A helix-borne methionine, flanked by a proline, a valine and several acidic residues, marked the binding site on the target, a glutathione-dependent peroxiredoxin from Pseudomonadota.

The target sequence was: MPEGGRAIMELNYRKQGDEVPHTSFRIRENDEWRDMSYEEIFAGRSVVLFALPGAFTPTCTSTHLPGFVMQADEFHNKGIDGIYCLSVNDWFVMDAWRQSLNVGDEVTMLPDGNMDFTDQMGMLVEKRNLGFGERSWRYAMIVRDGVIASIFVEDINDPGDPFEVSSAPYLLEHLS

The starting design, a 63-residue minibinder that met the target with two helices, was: PLTPEQELAIARELMMEAYLRVLRMRREAGDDGEARAEYRRVIKELAELAVEIYREMYRRVKQ

This is the structural model for those sequences.
Amino acid sequence: MPEGGRAIMELNYRKQGDEVPHTSFRIRENDEWRDMSYEEIFAGRSVVLFALPGAFTPTCTSTHLPGFVMQADEFHNKGIDGIYCLSVNDWFVMDAWRQSLNVGDEVTMLPDGNMDFTDQMGMLVEKRNLGFGERSWRYAMIVRDGVIASIFVEDINDPGDPFEVSSAPYLLEHLS
Amino acid sequence: PLTPEQELAIARELMMEAYLRVLRMRREAGDDGEARAEYRRVIKELAELAVEIYREMYRRVKQ
């Protein structure tokens, strides 16, 4: 049996109405390490968080992240306080990726390199066939005061890398 | 005729061209609220079109 096939078919992930995990993200500010807390991301805020399999990978770089950057003003006009890009990568990788695409304040990177948030969300998948190890499945969610208001998860039965429901335009159409 | 994979590669290039145009438009609008509002309408339409083209090409690769 193929080693990685089981993980992408039966994700048991957090859903609408569930709280997001209480984890922090190890980032650098002014050349110093800092933990970005659950509270500063989620508490009392309405946010978009989108997650993807990896910085620098083709669909993530060409489409997923650029889509949210391009439409950031539309989200803010609809009451979204922040837009976050999560990947199972360390800060250095995610910051280099952000710089390569000239991303400013439109989207904030959440390096989940220790996998705590992704694992507790139930979104950790094996990508051994690509040499990626464990990564996040592709999804996007709207979170209000730490509670998942809506979540859009790519088809877990597609063995490829689907990109149908987690795009910025799709979320905007479904944002009330 | 192009293969589905060649079409997807072109769609990725179009996405990146749209993205770079958006960044240029924002820089040109600066902090001028009226200019940003005018560019916002154009940016929204461009972003929606670019993503839809990519999704269509991806579906063809999947077939």

All structures and binding outcomes described here were computational estimates, and none was measured. Each mutant was built on and compared with the current lead, initially the starting design.

## Mutant 1: R12Q

R12Q sharply reduced predicted binding. In the binder's first helix, R12 had rested against target S62. The mutant could not be placed reliably, and that contact alone did not explain so large a loss.

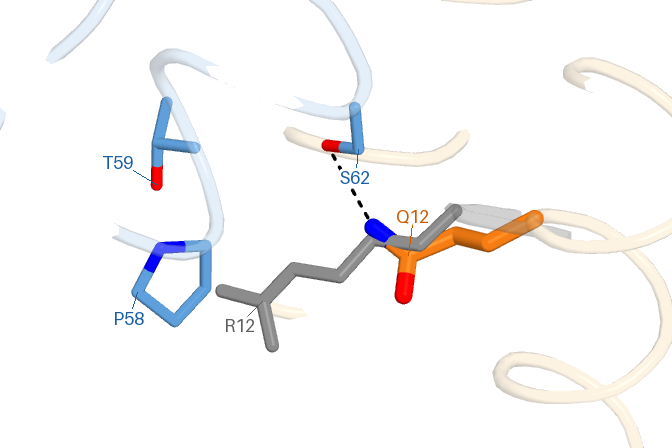
R12Q is shown with the old side chain in gray, the new in orange, and target P58, T59 and S62 in blue. The close-ups each come from a single predicted structure, whose polar contacts are dashed; some don't hold up in repeat predictions, and the text doesn't count them.

## Mutant 2: R26Y

With R26Y, predicted binding was greatly reduced. From the first helix, R26 had hydrogen-bonded to the backbone of target V69 and M70 and formed a salt bridge with E106. No dependable pose emerged, but a rigid, neutral ring probably suited this acidic edge poorly.

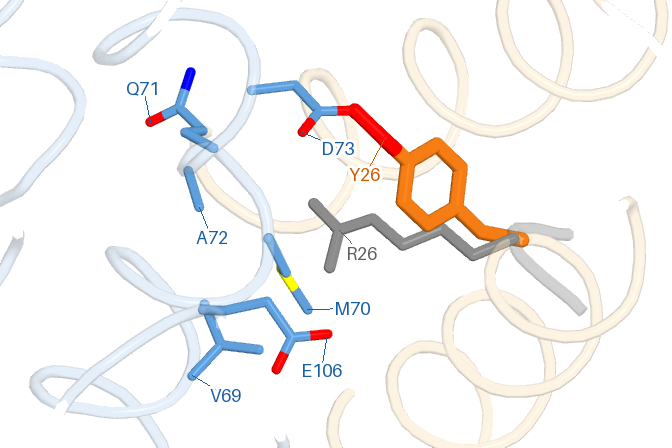
R26Y is shown beside target V69, M70, D73 and E106.

## Mutant 3: V22E/I43K

The pair V22E/I43K also reduced predicted binding severely. V22 in the first helix had packed against target M70, which I43 in the second only grazed. Charges beside this nonpolar side chain may have been costly, although the pose was uncertain and neither substitution was isolated.

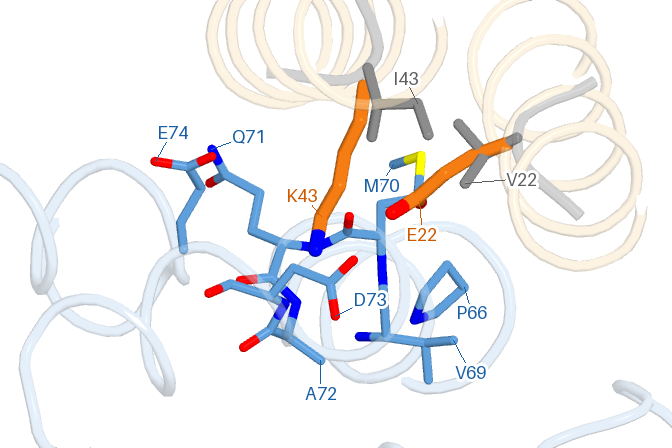
V22E/I43K is laid onto the earlier design's pose, near target V69, M70 and D73.

## Mutant 4: M15L

Predicted binding was reduced by M15L. The first-helix methionine had lain against target T63 and M70. Shorter, branched leucine perhaps fitted there less well, but no reliable pose was available to confirm this.

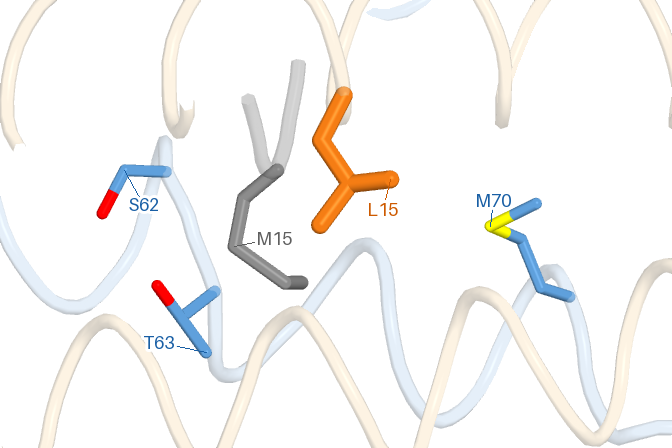
M15L is shown with target S62, T63 and M70.

## Mutant 5: M16K/Y19M

Together, M16K/Y19M reduced predicted binding. In the first helix, M16 had contacted target S62 and L101, while Y19 had covered P66, V69, M70 and L101 and hydrogen-bonded to the L101 backbone. The mutant's placement was unresolved; either the added charge or the missing ring could have disturbed this hydrophobic patch.

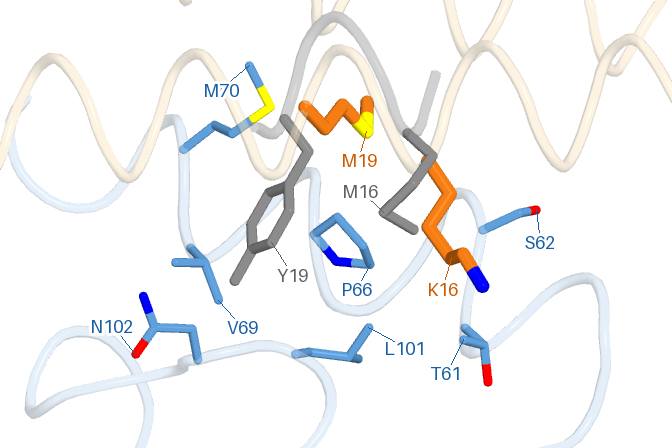
M16K/Y19M is shown among target S62, P66, V69, M70 and L101.

## Mutant 6: Y19W/V22D

Y19W/V22D left predicted binding greatly reduced. Tryptophan added bulk and removed the tyrosine hydroxyl, while aspartate put a charge where valine had met target M70. Either could have been responsible, and the model offered no trustworthy arrangement.

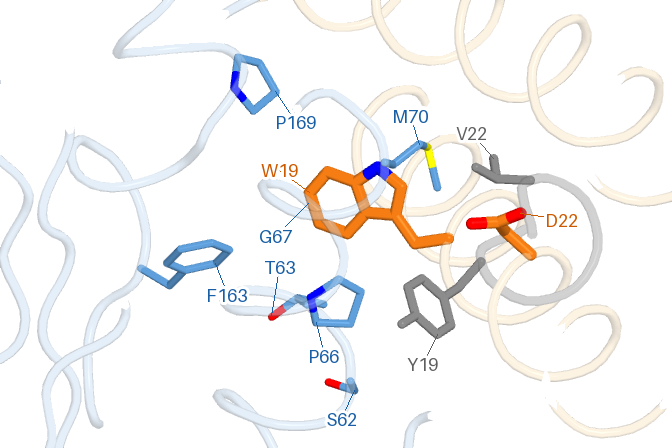
Y19W/V22D is shown with target T63, P66, G67 and M70.

## Mutant 7: R12Q/R55Q

R12Q/R55Q improved predicted binding, and this mutant became the current lead. Q12 kept the packing against target S62 and added a hydrogen bond to it. In the second helix, Q55 exchanged arginine's salt bridge and backbone hydrogen bond at target E164 for a hydrogen bond to the F163 backbone. Elsewhere, binder L23 reached target V69 and binder R27 bonded to N102, while binder V22 left M70.

Because R12Q alone had been harmful, R55Q evidently made the difference in this background, perhaps by letting the binder settle differently.

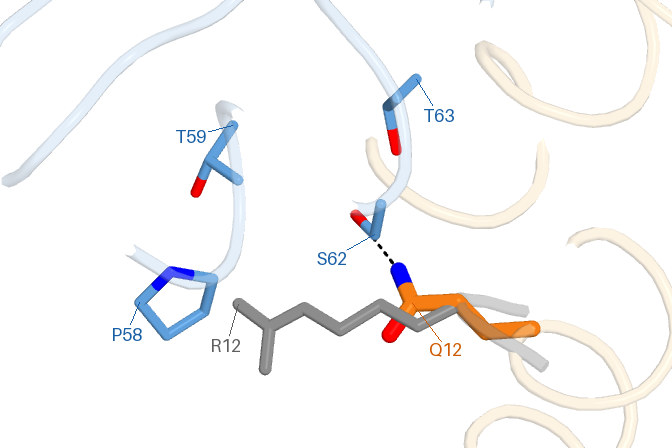
The R12Q substitution is shown near target P58, T59, S62 and T63.

## Mutant 8: L20F/A47F

Predicted binding was sharply reduced with L20F/A47F. L20 in the first helix had only brushed target L101 and N102, whereas A47 in the second sat against Q71. A ring replacing that small side chain may have crowded the interface, but the pose was unreliable and L20F could have contributed.

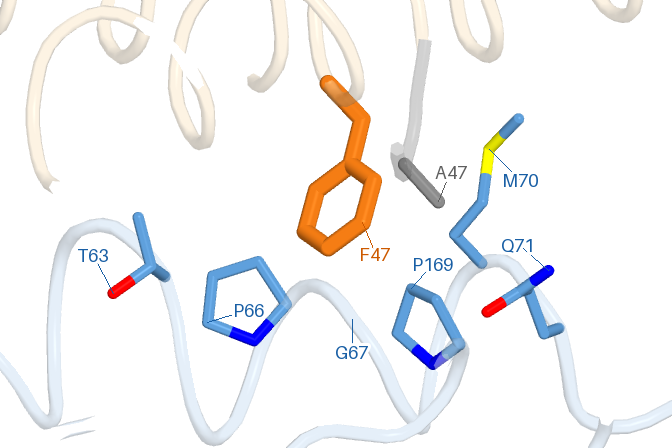
The A47F substitution is shown with target G67, M70, Q71 and P169.

## Mutant 9: R26E/Y54F

R26E/Y54F strongly reduced predicted binding. R26E reversed a charge that had paired with target E106, plausibly causing repulsion. Y54, in the second helix, had packed against target T59 and F163 and hydrogen-bonded to T59 and the D161 backbone, bonds that a phenylalanine side chain could not make. No credible pose resulted, and the two effects were inseparable.

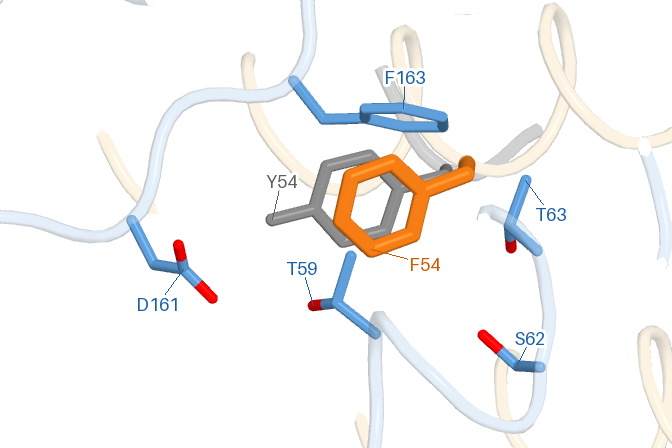
The Y54F substitution is shown beside target T59, D161 and F163.

## Mutant 10: L20M

After L20M, predicted binding was essentially unchanged, and the substitution was not kept. Methionine packed against target L101, which leucine had merely skimmed, but the closer contact brought no evident advantage.

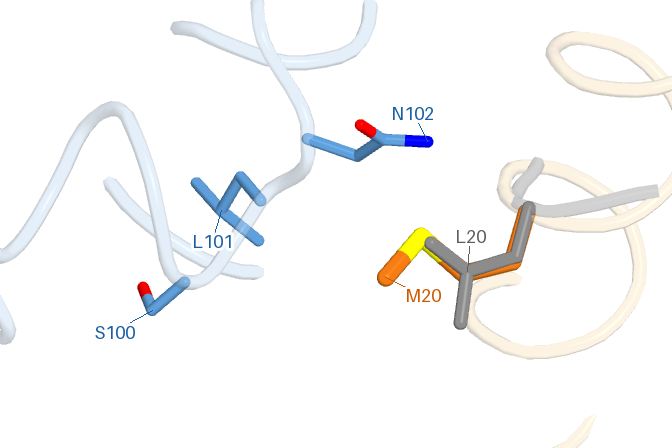
L20M is shown with target S100, L101 and N102.

## Mutant 11: Y19V

Y19V reduced predicted binding. Valine still touched target P66 and M70 but lost V69, L101 and the backbone hydrogen bond. Binder L20 moved onto target L101, apparently without compensating. This single substitution suggested that tyrosine's reach, its hydroxyl or both mattered.

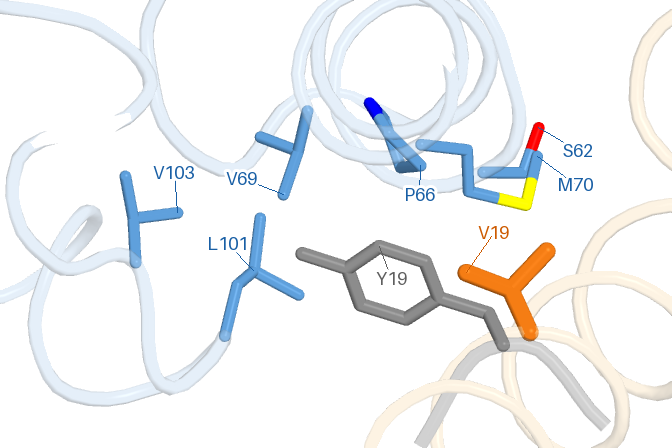
Y19V is shown among target P66, V69, M70 and L101.

## Mutant 12: L23Y

L23Y left predicted binding about the same, so the current lead stood. The first-helix leucine had contacted target V69 and N102. Tyrosine gave up V69 but hydrogen-bonded to E106 and the N102 backbone, while binder R26 lost its bond to the V69 backbone. Gains and losses seemingly cancelled.

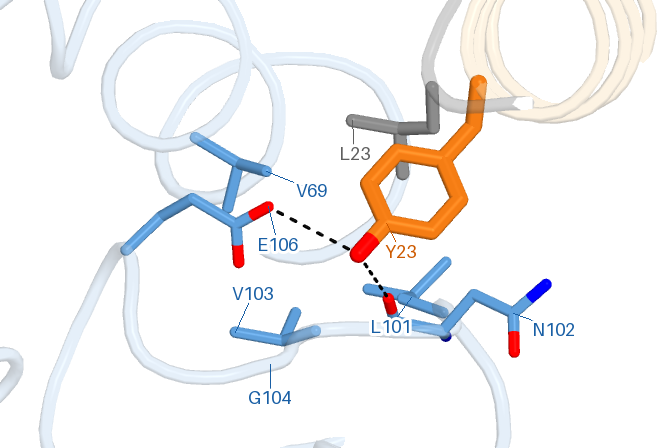
L23Y is shown near target V69, N102 and E106.

## Mutant 13: R26K

Predicted binding was greatly improved by R26K, which was carried forward. Lysine abandoned arginine's contacts with target V69, M70 and E106 and formed a salt bridge with D73. Farther along the helix, binder Q12 gained packing against target P58 and moved its hydrogen bond from S62 to T59, and binder M16 shifted from S62 to T61. The slimmer cation may have let the whole helix seat better while still complementing the acidic edge.

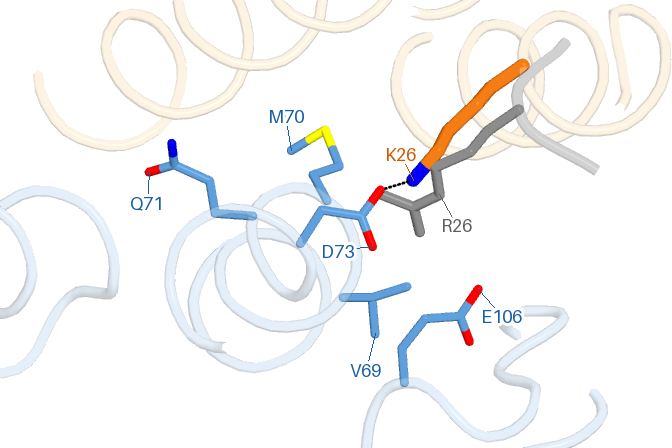
R26K is shown with target V69, M70, D73 and E106.

## Mutant 14: E48Q

With E48Q, predicted binding was heavily reduced. The second-helix glutamate had packed against target P169, which glutamine scarcely reached. Binder Q12 and M16 also slipped back toward target S62, losing P58, T59 and T61. As E48 had made no salt bridge to the target, the contacts did not explain why its charge should matter.

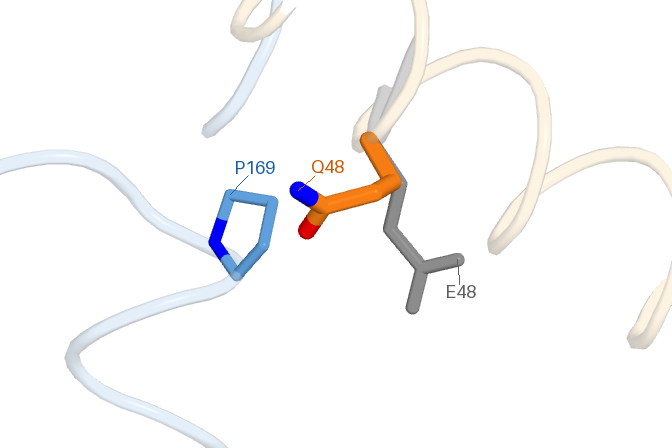
E48Q is shown beside target P169.

## Mutant 15: I43A

I43A greatly improved predicted binding and entered the current lead. Isoleucine had by now packed against target M70, and alanine preserved that contact. Binder K26 switched its salt bridge from target D73 to E106, and binder R40 gained packing against D73. Less bulk possibly allowed a closer fit around M70, although these modest changes only partly accounted for the gain.

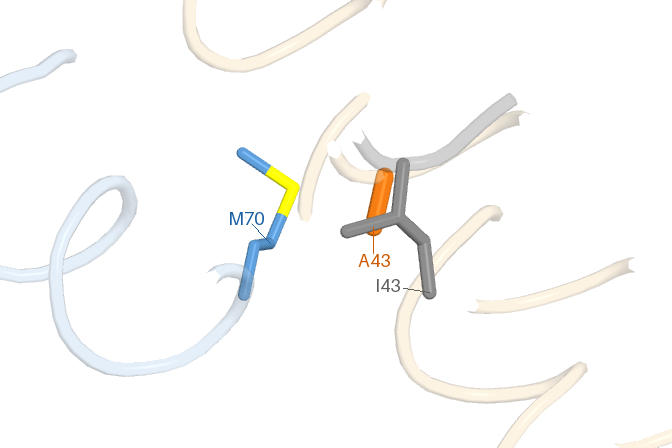
I43A is shown beside target M70.

## Mutant 16: Q55R

Q55R sharply reduced predicted binding, so glutamine was retained. Arginine recovered its salt bridge and backbone hydrogen bond with target E164 but gave up the bond to F163. Binder Q12 lost target P58 and T59, and binder L20 lost L101. As in mutant 1, Q12 fared poorly alongside R55, suggesting that the local charge pair came at the expense of the wider fit.

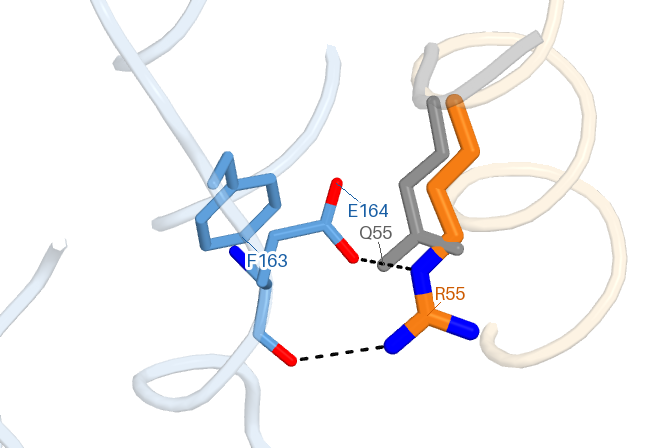
Q55R is shown with target F163 and E164.

## The preferred interface

The best design was mutant 15, carrying R12Q/R26K/I43A/R55Q, with predicted binding greatly improved over the start.

Its sequence was: PLTPEQELAIAQELMMEAYLRVLRMKREAGDDGEARAEYRRVAKELAELAVEIYQEMYRRVKQ

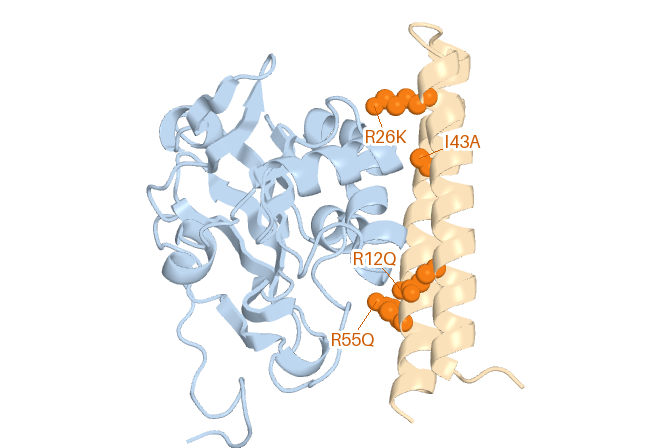
The final complex is shown with the target in pale blue, the binder in pale orange and the side chains that differ from the start as orange spheres.

The predictions favored a nonpolar center, with binder Y19 spanning target P66, V69, M70 and L101, supported by M16 and L23, and small alanines at binder positions 43 and 47 against target M70 and Q71. Around it they favored cations facing acids: binder K26 and R27 at E106, R36 at D73, R40 at E74 and K62 at D158. Of these, only position 26 was varied, and lysine served best. Toward the other end, glutamines at binder positions 12 and 55 were favored as a pair, binder Y54 and Y58 lay along the target loop from D158 to F163, and binder E48 was preferred over glutamine at P169.

Binder positions 20 and 23 tolerated methionine and tyrosine, respectively, without benefit. The predictions argued against shrinking Y19, removing the positive charge at 26, placing leucine at 15, or combining R55 with Q12. Less certainly, because the substitutions came in pairs, they also disfavored charges at 16, 22 or 43, added bulk at 19, 20 or 47, and loss of the Y54 hydroxyl.